Interviewer: What surface does this nanobody cover on its target, an acyl carrier protein from Bacillota?

Designer: A largely helical face, where exposed leucines and small nonpolar residues lie beside a cluster of acidic side chains. All the structures and binding effects here come from a prediction model, not from laboratory measurement.

Interviewer: The target sequence is: MDKLLEILQEVNETVDYTKEEHLIDKGILDSLAILALVTEIENEFDIEISPINLVPANFNSMESLMAMINQIKEEQ

The starting nanobody is: QVQLVETGGGSVQAGDSLTLSCAASERTISTRVIGWYRQVPGKEREPVAALNPSSGLTNYADSVEGRFTISRDNAKNTMYLRMSSLKPEDTAVYYCAALWFSRGSGMRYYWGQGTQVTVSS

The two are predicted to dock like this:
């Protein structure tokens, strides 16, 4: 979780990621940012994020992102 | 210094195809998340297409999916946007973009100068 927060703060340090639940819907993460975020997460957590995971439900909050990461790690 | 230069814009008729090119410096196309944005005067820039060079993942705006294709040529350090079945609502200035994400330096977008695409009905 702390590593994910650090990555998200590099995207936009003004957002309270502990409360924000609409990162995609509010435009905080756009399509390039999402793809860049995927790269940073894959490197940090040593996982491979497939295209099927690139849905708003997984990226709208820090908590849903962490749940996605943990699920992928269990499948590897 | 990162430089991005768009070419290939122009005026075409609805239904036509047009391919945009983005020549880049510093191996940008092979190493960075890259993409195309467009801007209609008076509106914010909107994403059109994006490509992650590491994973090969692409993302397209709903309004262009099935009609536009992003691609690249790493040897030429050049990115492309093939636009087919063009519509008048595709009229905009098209920008290529590269995204540097560096831990400690933050997220930084680099932009080209833009190229005008005009689609007449």

Numbering is sequential along each chain, and each variant is compared with the incumbent, the best design so far. What does mutating binder methionine 107 to phenylalanine, in CDR3, do?

Designer: It ranks about level, so methionine stays. The ring keeps the backbone hydrogen bond to target Glu10 and the contacts with Val11 and Ala33, adding packing against Glu10, Ala36 and Leu37. Other binder residues lose touch with target Ile7, Ser31 and Leu35, which may cancel the gain.

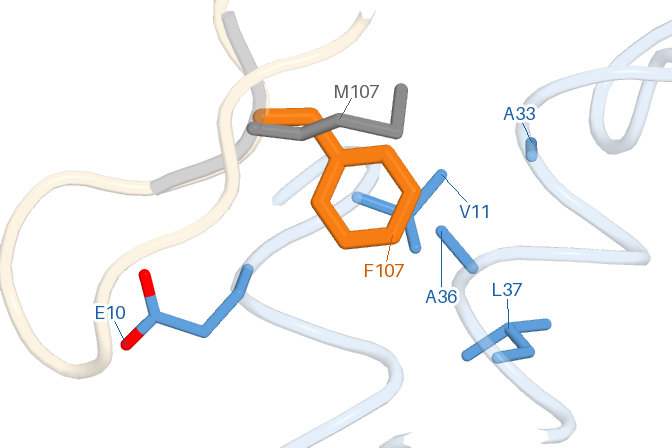
Methionine 107 to phenylalanine near target Glu10, Val11, Ala33, Ala36 and Leu37, with the old side chain gray, the new one orange and the target's residues blue. In every panel, a dashed line is a polar contact in that particular model; the description keeps to bonds found in a majority of the models.

Interviewer: What about phenylalanine 101 to histidine, also in CDR3?

Designer: That ranks lower and is dropped. Phe101 lies against target Ile7, Glu10, Val11, Ala36 and Glu40, whereas the histidine variant cannot be placed reliably. A smaller, more polar ring probably covers this partly nonpolar patch less well.

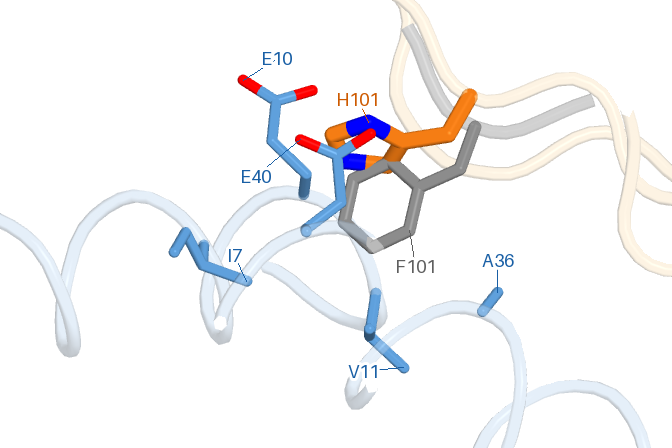
Phenylalanine 101 to histidine, with target Ile7, Glu10, Val11, Ala36 and Glu40.

Interviewer: And glycine 104 to arginine, in the same loop?

Designer: The calculation disfavors it, so glycine remains. Gly104 hydrogen-bonds through its backbone to target Glu10, and with arginine the binding geometry becomes uncertain. Despite the attractive charge, the loop may need glycine's compactness or backbone freedom.

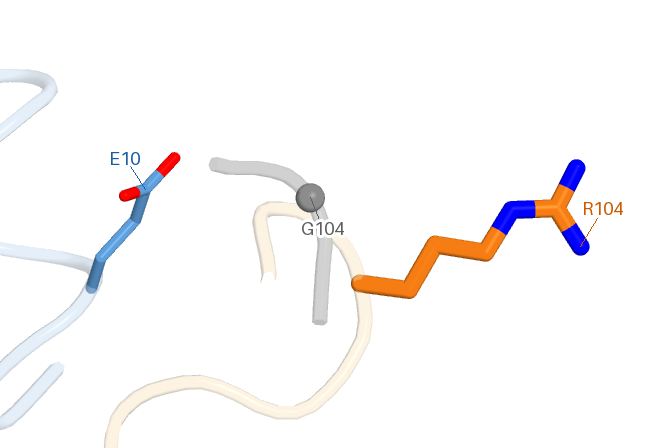
Glycine 104 to arginine, with target Glu10.

Interviewer: How does glycine 106 to proline fare?

Designer: It ranks higher and becomes the incumbent. Proline has no amide hydrogen, and the backbone hydrogen bond to target Glu10 gives way to a glancing contact, while binder Phe101 gains target Leu37. Proline may stiffen CDR3 in a useful shape, though that is an inference.

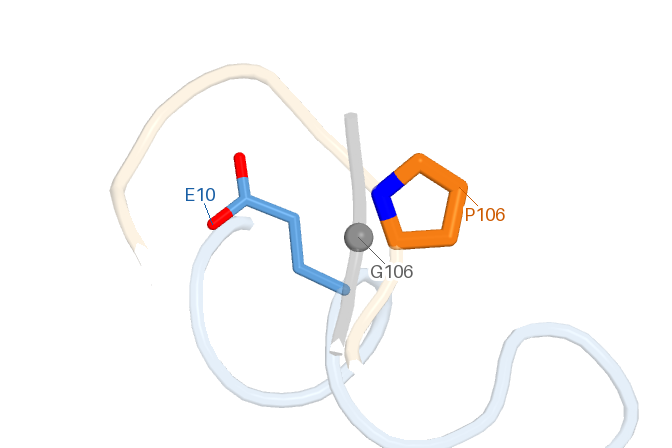
Glycine 106 to proline, with target Glu10.

Interviewer: Suppose alanine 50 to valine and asparagine 52 to leucine, in CDR2, come with serine 102 to tyrosine.

Designer: The modelled interface deteriorates sharply, and none is kept. In the incumbent, Ala50 sits against target Ser31 and Leu32, Asn52 hydrogen-bonds to target Thr39 and the Leu35 backbone, and Ser102 only grazes the surface. The variant has no dependable placement. Leucine cannot make those hydrogen bonds, but the blame cannot be assigned to one mutation.

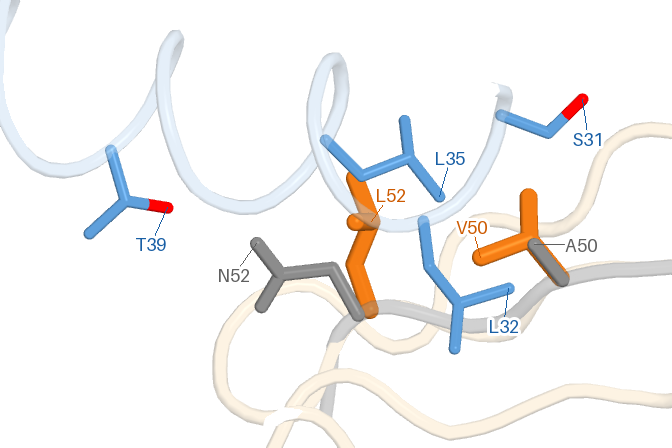
Asparagine 52 to leucine and alanine 50 to valine, laid onto the earlier design's pose, with target Ser31, Leu32, Leu35 and Thr39.

Interviewer: What does methionine 107 to phenylalanine do with Pro106 beside it?

Designer: Here it is predicted to be helpful and is adopted. The existing contacts persist, and the ring adds packing against target Glu10 and Ala36. Elsewhere, binder Ala50, Leu57 and Phe101 gain target Leu35, Leu54 and Thr39 respectively, while Asn52 loses Leu35 and Phe101 loses Ile7. Perhaps the proline positions the ring better.

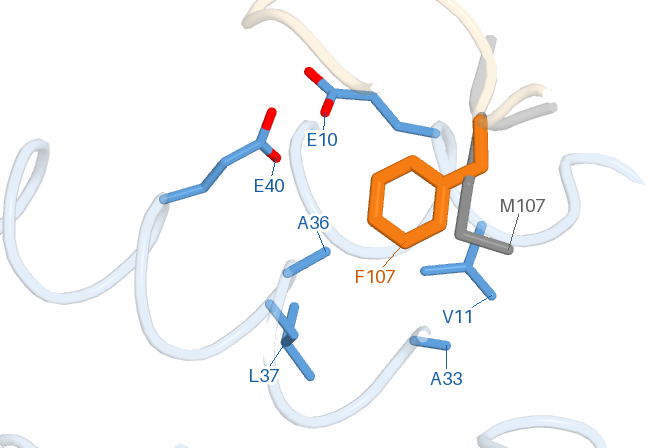
Methionine 107 to phenylalanine, with target Glu10, Val11, Ala33, Ala36, Leu37 and Glu40.

Interviewer: How about phenylalanine 101 to tyrosine?

Designer: The ranking is essentially unchanged, and the incumbent stands. Either ring rests on target Ala36, Thr39 and Glu40, and the hydroxyl finds no hydrogen-bond partner on the target. Binder Asn52 regains contact with target Leu35.

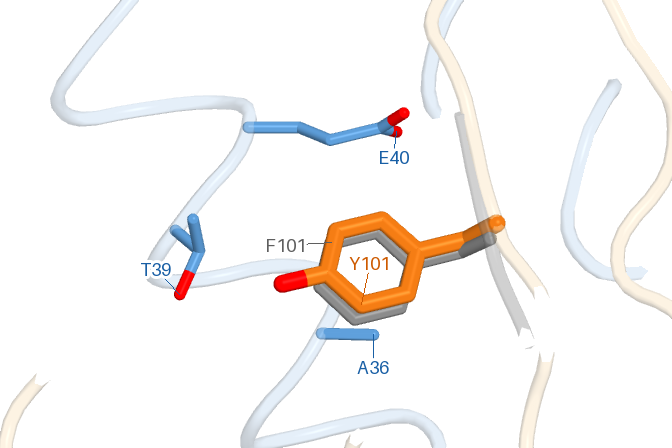
Phenylalanine 101 to tyrosine, with target Ala36, Thr39 and Glu40.

Interviewer: And arginine 103 to lysine, in CDR3?

Designer: That is computed to be unfavorable, so arginine stays. Arg103 forms salt bridges with target Glu6, Glu10 and Glu44, lies against Ile7 and makes a backbone hydrogen bond with Glu40. Lysine retains only the Glu44 bridge. Arginine's broad guanidinium group can span several carboxylates, which probably matters more than charge alone.

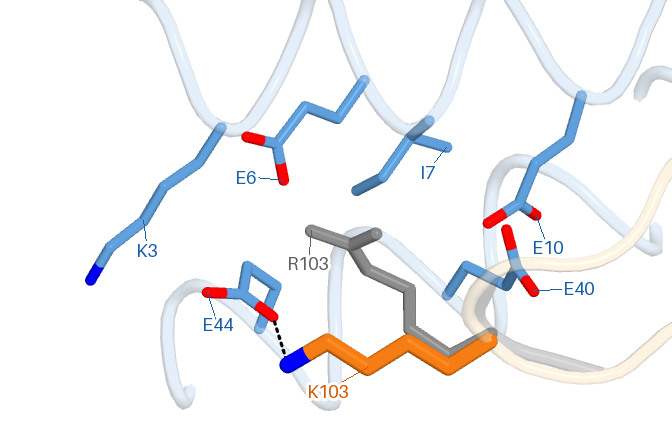
Arginine 103 to lysine, with target Lys3, Glu6, Ile7, Glu10, Glu40 and Glu44.

Interviewer: What happens with serine 102 to arginine?

Designer: The calculation favors it, and it joins the incumbent. Both side chains merely brush target Glu10 and Glu40, so the contacts do not explain the gain. Attraction to the acidic surface is possible, but no salt bridge appears.

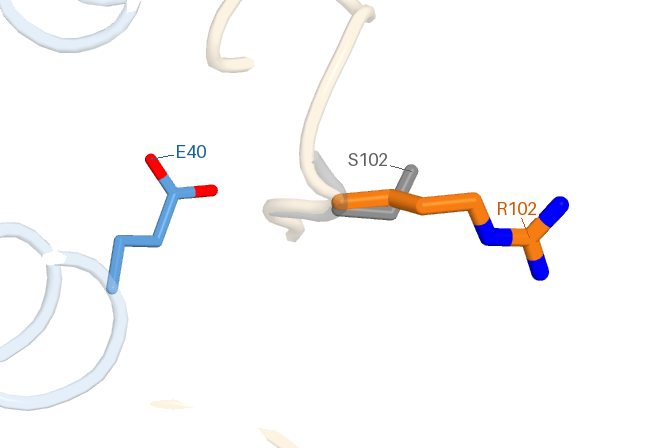
Serine 102 to arginine, with target Glu40.

Interviewer: And leucine 99 to isoleucine, early in CDR3?

Designer: It ranks far lower and is discarded. Both residues touch target Leu32 and Ala36, so the contacts offer no explanation. Isoleucine branches nearer the backbone, which might disturb the loop or the closeness of fit.

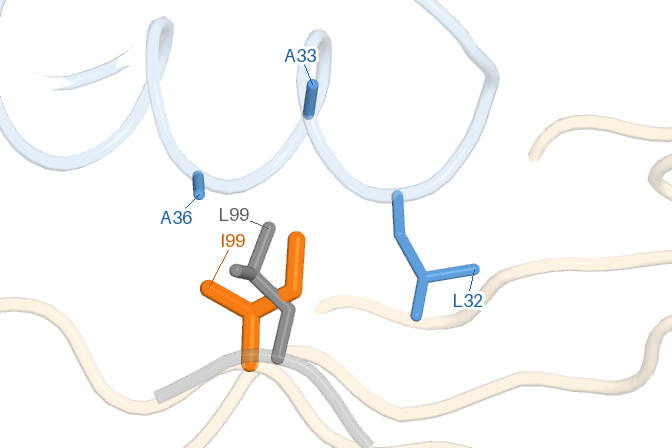
Leucine 99 to isoleucine, with target Leu32, Ala33 and Ala36.

Interviewer: How does phenylalanine 101 to tyrosine fare next to Arg102?

Designer: In this setting it is predicted to be harmful, and phenylalanine remains. The ring still meets target Ala36, Thr39 and Glu40, with no change of partners to account for the drop.

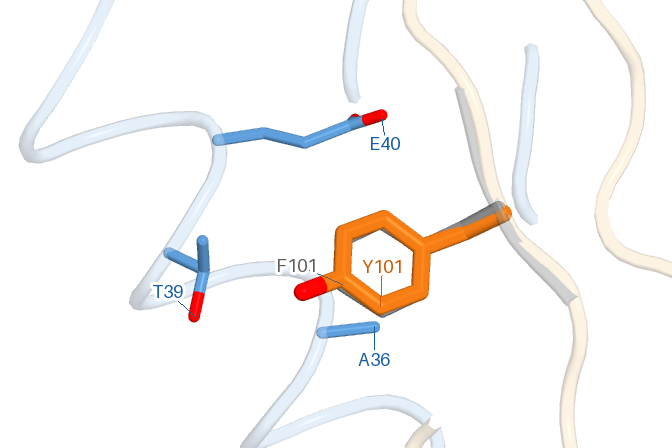
Phenylalanine 101 to tyrosine, with target Ala36, Thr39 and Glu40.

Interviewer: What if phenylalanine 101 to tyrosine comes with arginine 32 to tyrosine, in CDR1, and serine 105 to lysine, in CDR3?

Designer: The modelled interface improves, and all three carry forward. Tyr101 keeps the same partners, binder position 32 makes no lasting target contact, and position 105 only skims target Glu10, before and after. Binder Asn52 recovers its hydrogen bond to the target Leu35 backbone, while Tyr37, Ala50 and Leu57 lose contact with target Asp30, Leu35 and Pro51 respectively. Lysine may suit the acidic surroundings, but the credit belongs to the combination.

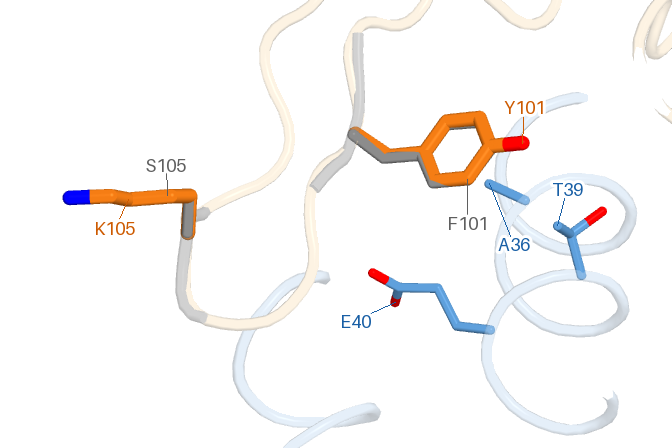
Phenylalanine 101 to tyrosine and serine 105 to lysine, with target Ala36, Thr39 and Glu40.

Interviewer: Consider tyrosine 101 to phenylalanine, arginine 102 to proline and glycine 104 to glutamate together.

Designer: That variant is strongly disfavored and set aside. Positions 101 and 104 keep their contacts, but Pro102 no longer reaches the target. Binder Arg103 gains a salt bridge to target Glu40 while losing Glu6 and Ile7, and Leu57 loses target Leu54. Glutamate could be repelled by Glu10, or proline could distort the loop; their effects cannot be separated.

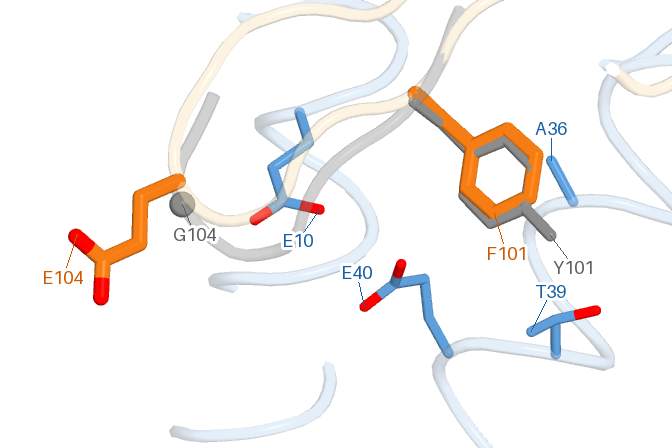
Tyrosine 101 to phenylalanine and glycine 104 to glutamate, with target Glu10, Ala36, Thr39 and Glu40.

Interviewer: What about valine 33 to tyrosine, in CDR1?

Designer: It is computed to be highly unfavorable, so valine stays. Val33 nestles against target Leu32, Leu35 and Ala36; tyrosine gives up Leu32 and hydrogen-bonds to Thr39. Binder Tyr101 shifts from Thr39 toward Glu10, Asn52 loses its bond to the Leu35 backbone, and Leu99 loses target Ala33. The bulky ring seems to displace its neighbors.

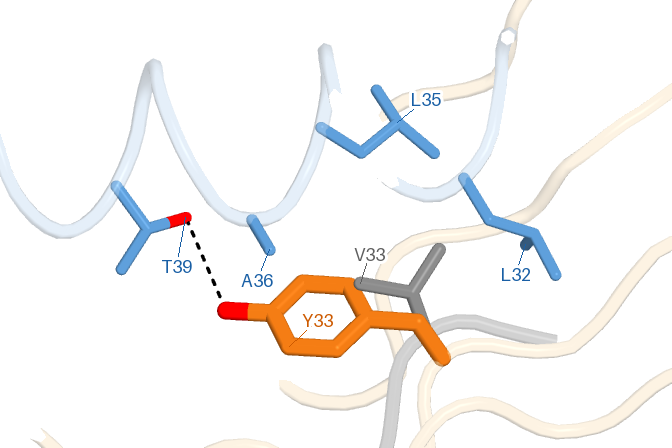
Valine 33 to tyrosine, with target Leu32, Leu35, Ala36 and Thr39.

Interviewer: And reverting arginine 102 to serine?

Designer: That is predicted to be harmless without helping, so Arg102 remains. Either residue only grazes target Glu10 and Glu40, and binder Leu57 regains target Pro51. Arginine's earlier advantage appears to depend on context, perhaps because Lys105 now supplies positive charge nearby.

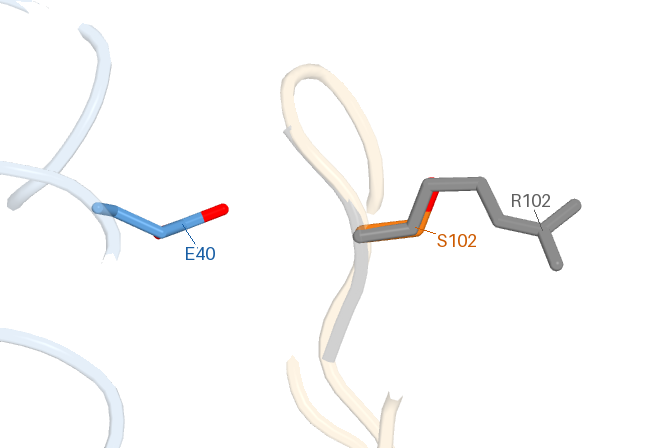
Arginine 102 to serine, with target Glu40.

Interviewer: How does tyrosine 101 to arginine do?

Designer: It ranks much lower and is not kept. Arginine still touches target Ala36, Thr39 and Glu40, but forms no salt bridge. Binder Leu99 loses target Ala33, and Arg103 loses its backbone hydrogen bond with Glu40. A large, uncharged ring probably supports this part of the loop better.

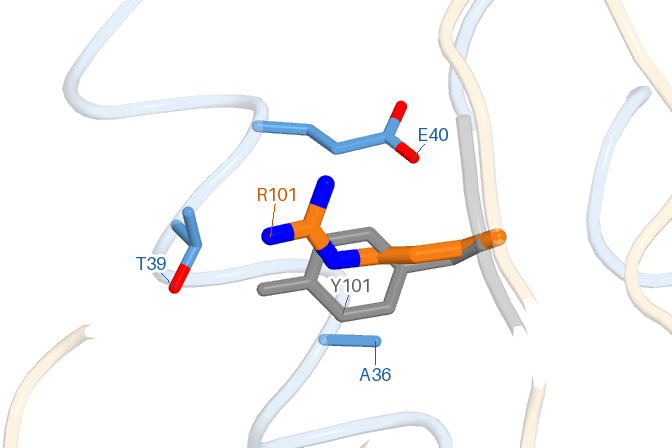
Tyrosine 101 to arginine, with target Ala36, Thr39 and Glu40.

Interviewer: And glycine 35 to aspartate, in CDR1?

Designer: The modelled interface deteriorates severely, so glycine is retained. Binder Gly35 makes only faint contact with target Leu32, and the aspartate variant has no trustworthy docked position. It plausibly crowds a charge against that leucine.

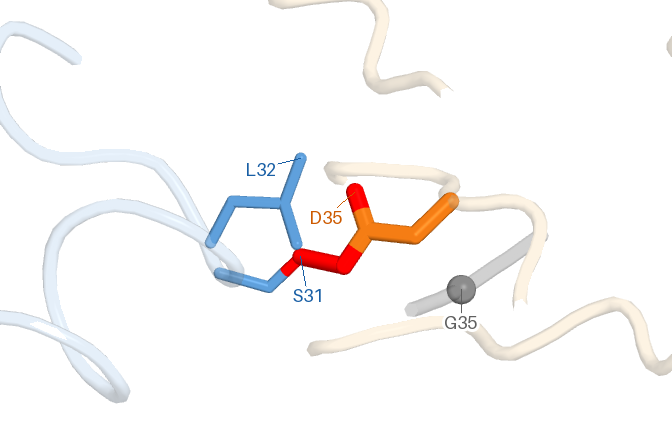
Glycine 35 to aspartate, with target Ser31 and Leu32.

Interviewer: Which design comes out best overall?

Designer: The one carrying Tyr32, Tyr101, Arg102, Lys105, Pro106 and Phe107. It ranks far higher than the start, with a confidently predicted interface. Its sequence is: QVQLVETGGGSVQAGDSLTLSCAASERTISTYVIGWYRQVPGKEREPVAALNPSSGLTNYADSVEGRFTISRDNAKNTMYLRMSSLKPEDTAVYYCAALWYRRGKPFRYYWGQGTQVTVSS

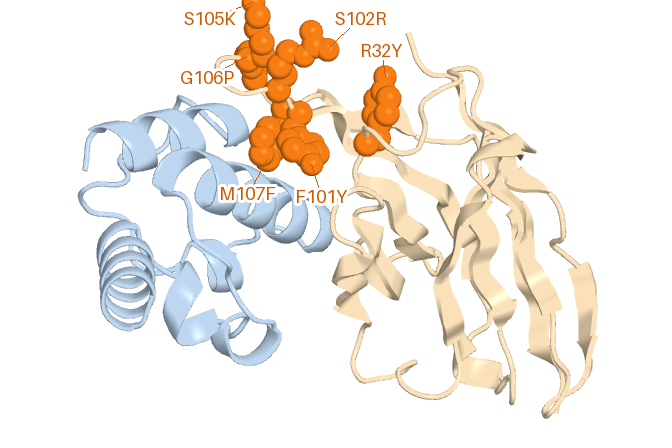
The whole final complex, with the target pale blue, the binder pale orange and the side chains that differ from the start as orange spheres.

Interviewer: What does this target want from a binder?

Designer: The predictions favor closely fitted nonpolar cover for target Leu32, Ala33, Leu35 and Ala36, with Val33 and Leu99 in the binder and room left at Gly35. Binder Tyr37, Ala50 and Leu57 extend that cover, while Asn52 hydrogen-bonds to target Leu35 and Thr39, and Tyr109 to target Asp30.

In CDR3, they favor phenylalanine or tyrosine at 101, depending on context, and phenylalanine at 107 alongside Pro106. The target's Glu6, Glu10 and Glu44 are best met by arginine at 103, with Gly104 and Phe107 holding Glu10 through their backbones.

They disfavor bulk at binder position 33, aspartate at 35, histidine or arginine at 101, and arginine at 104, so an acidic target does not welcome positive charge everywhere. Even isoleucine at 99 and lysine at 103, conservative as they look, are predicted to be harmful.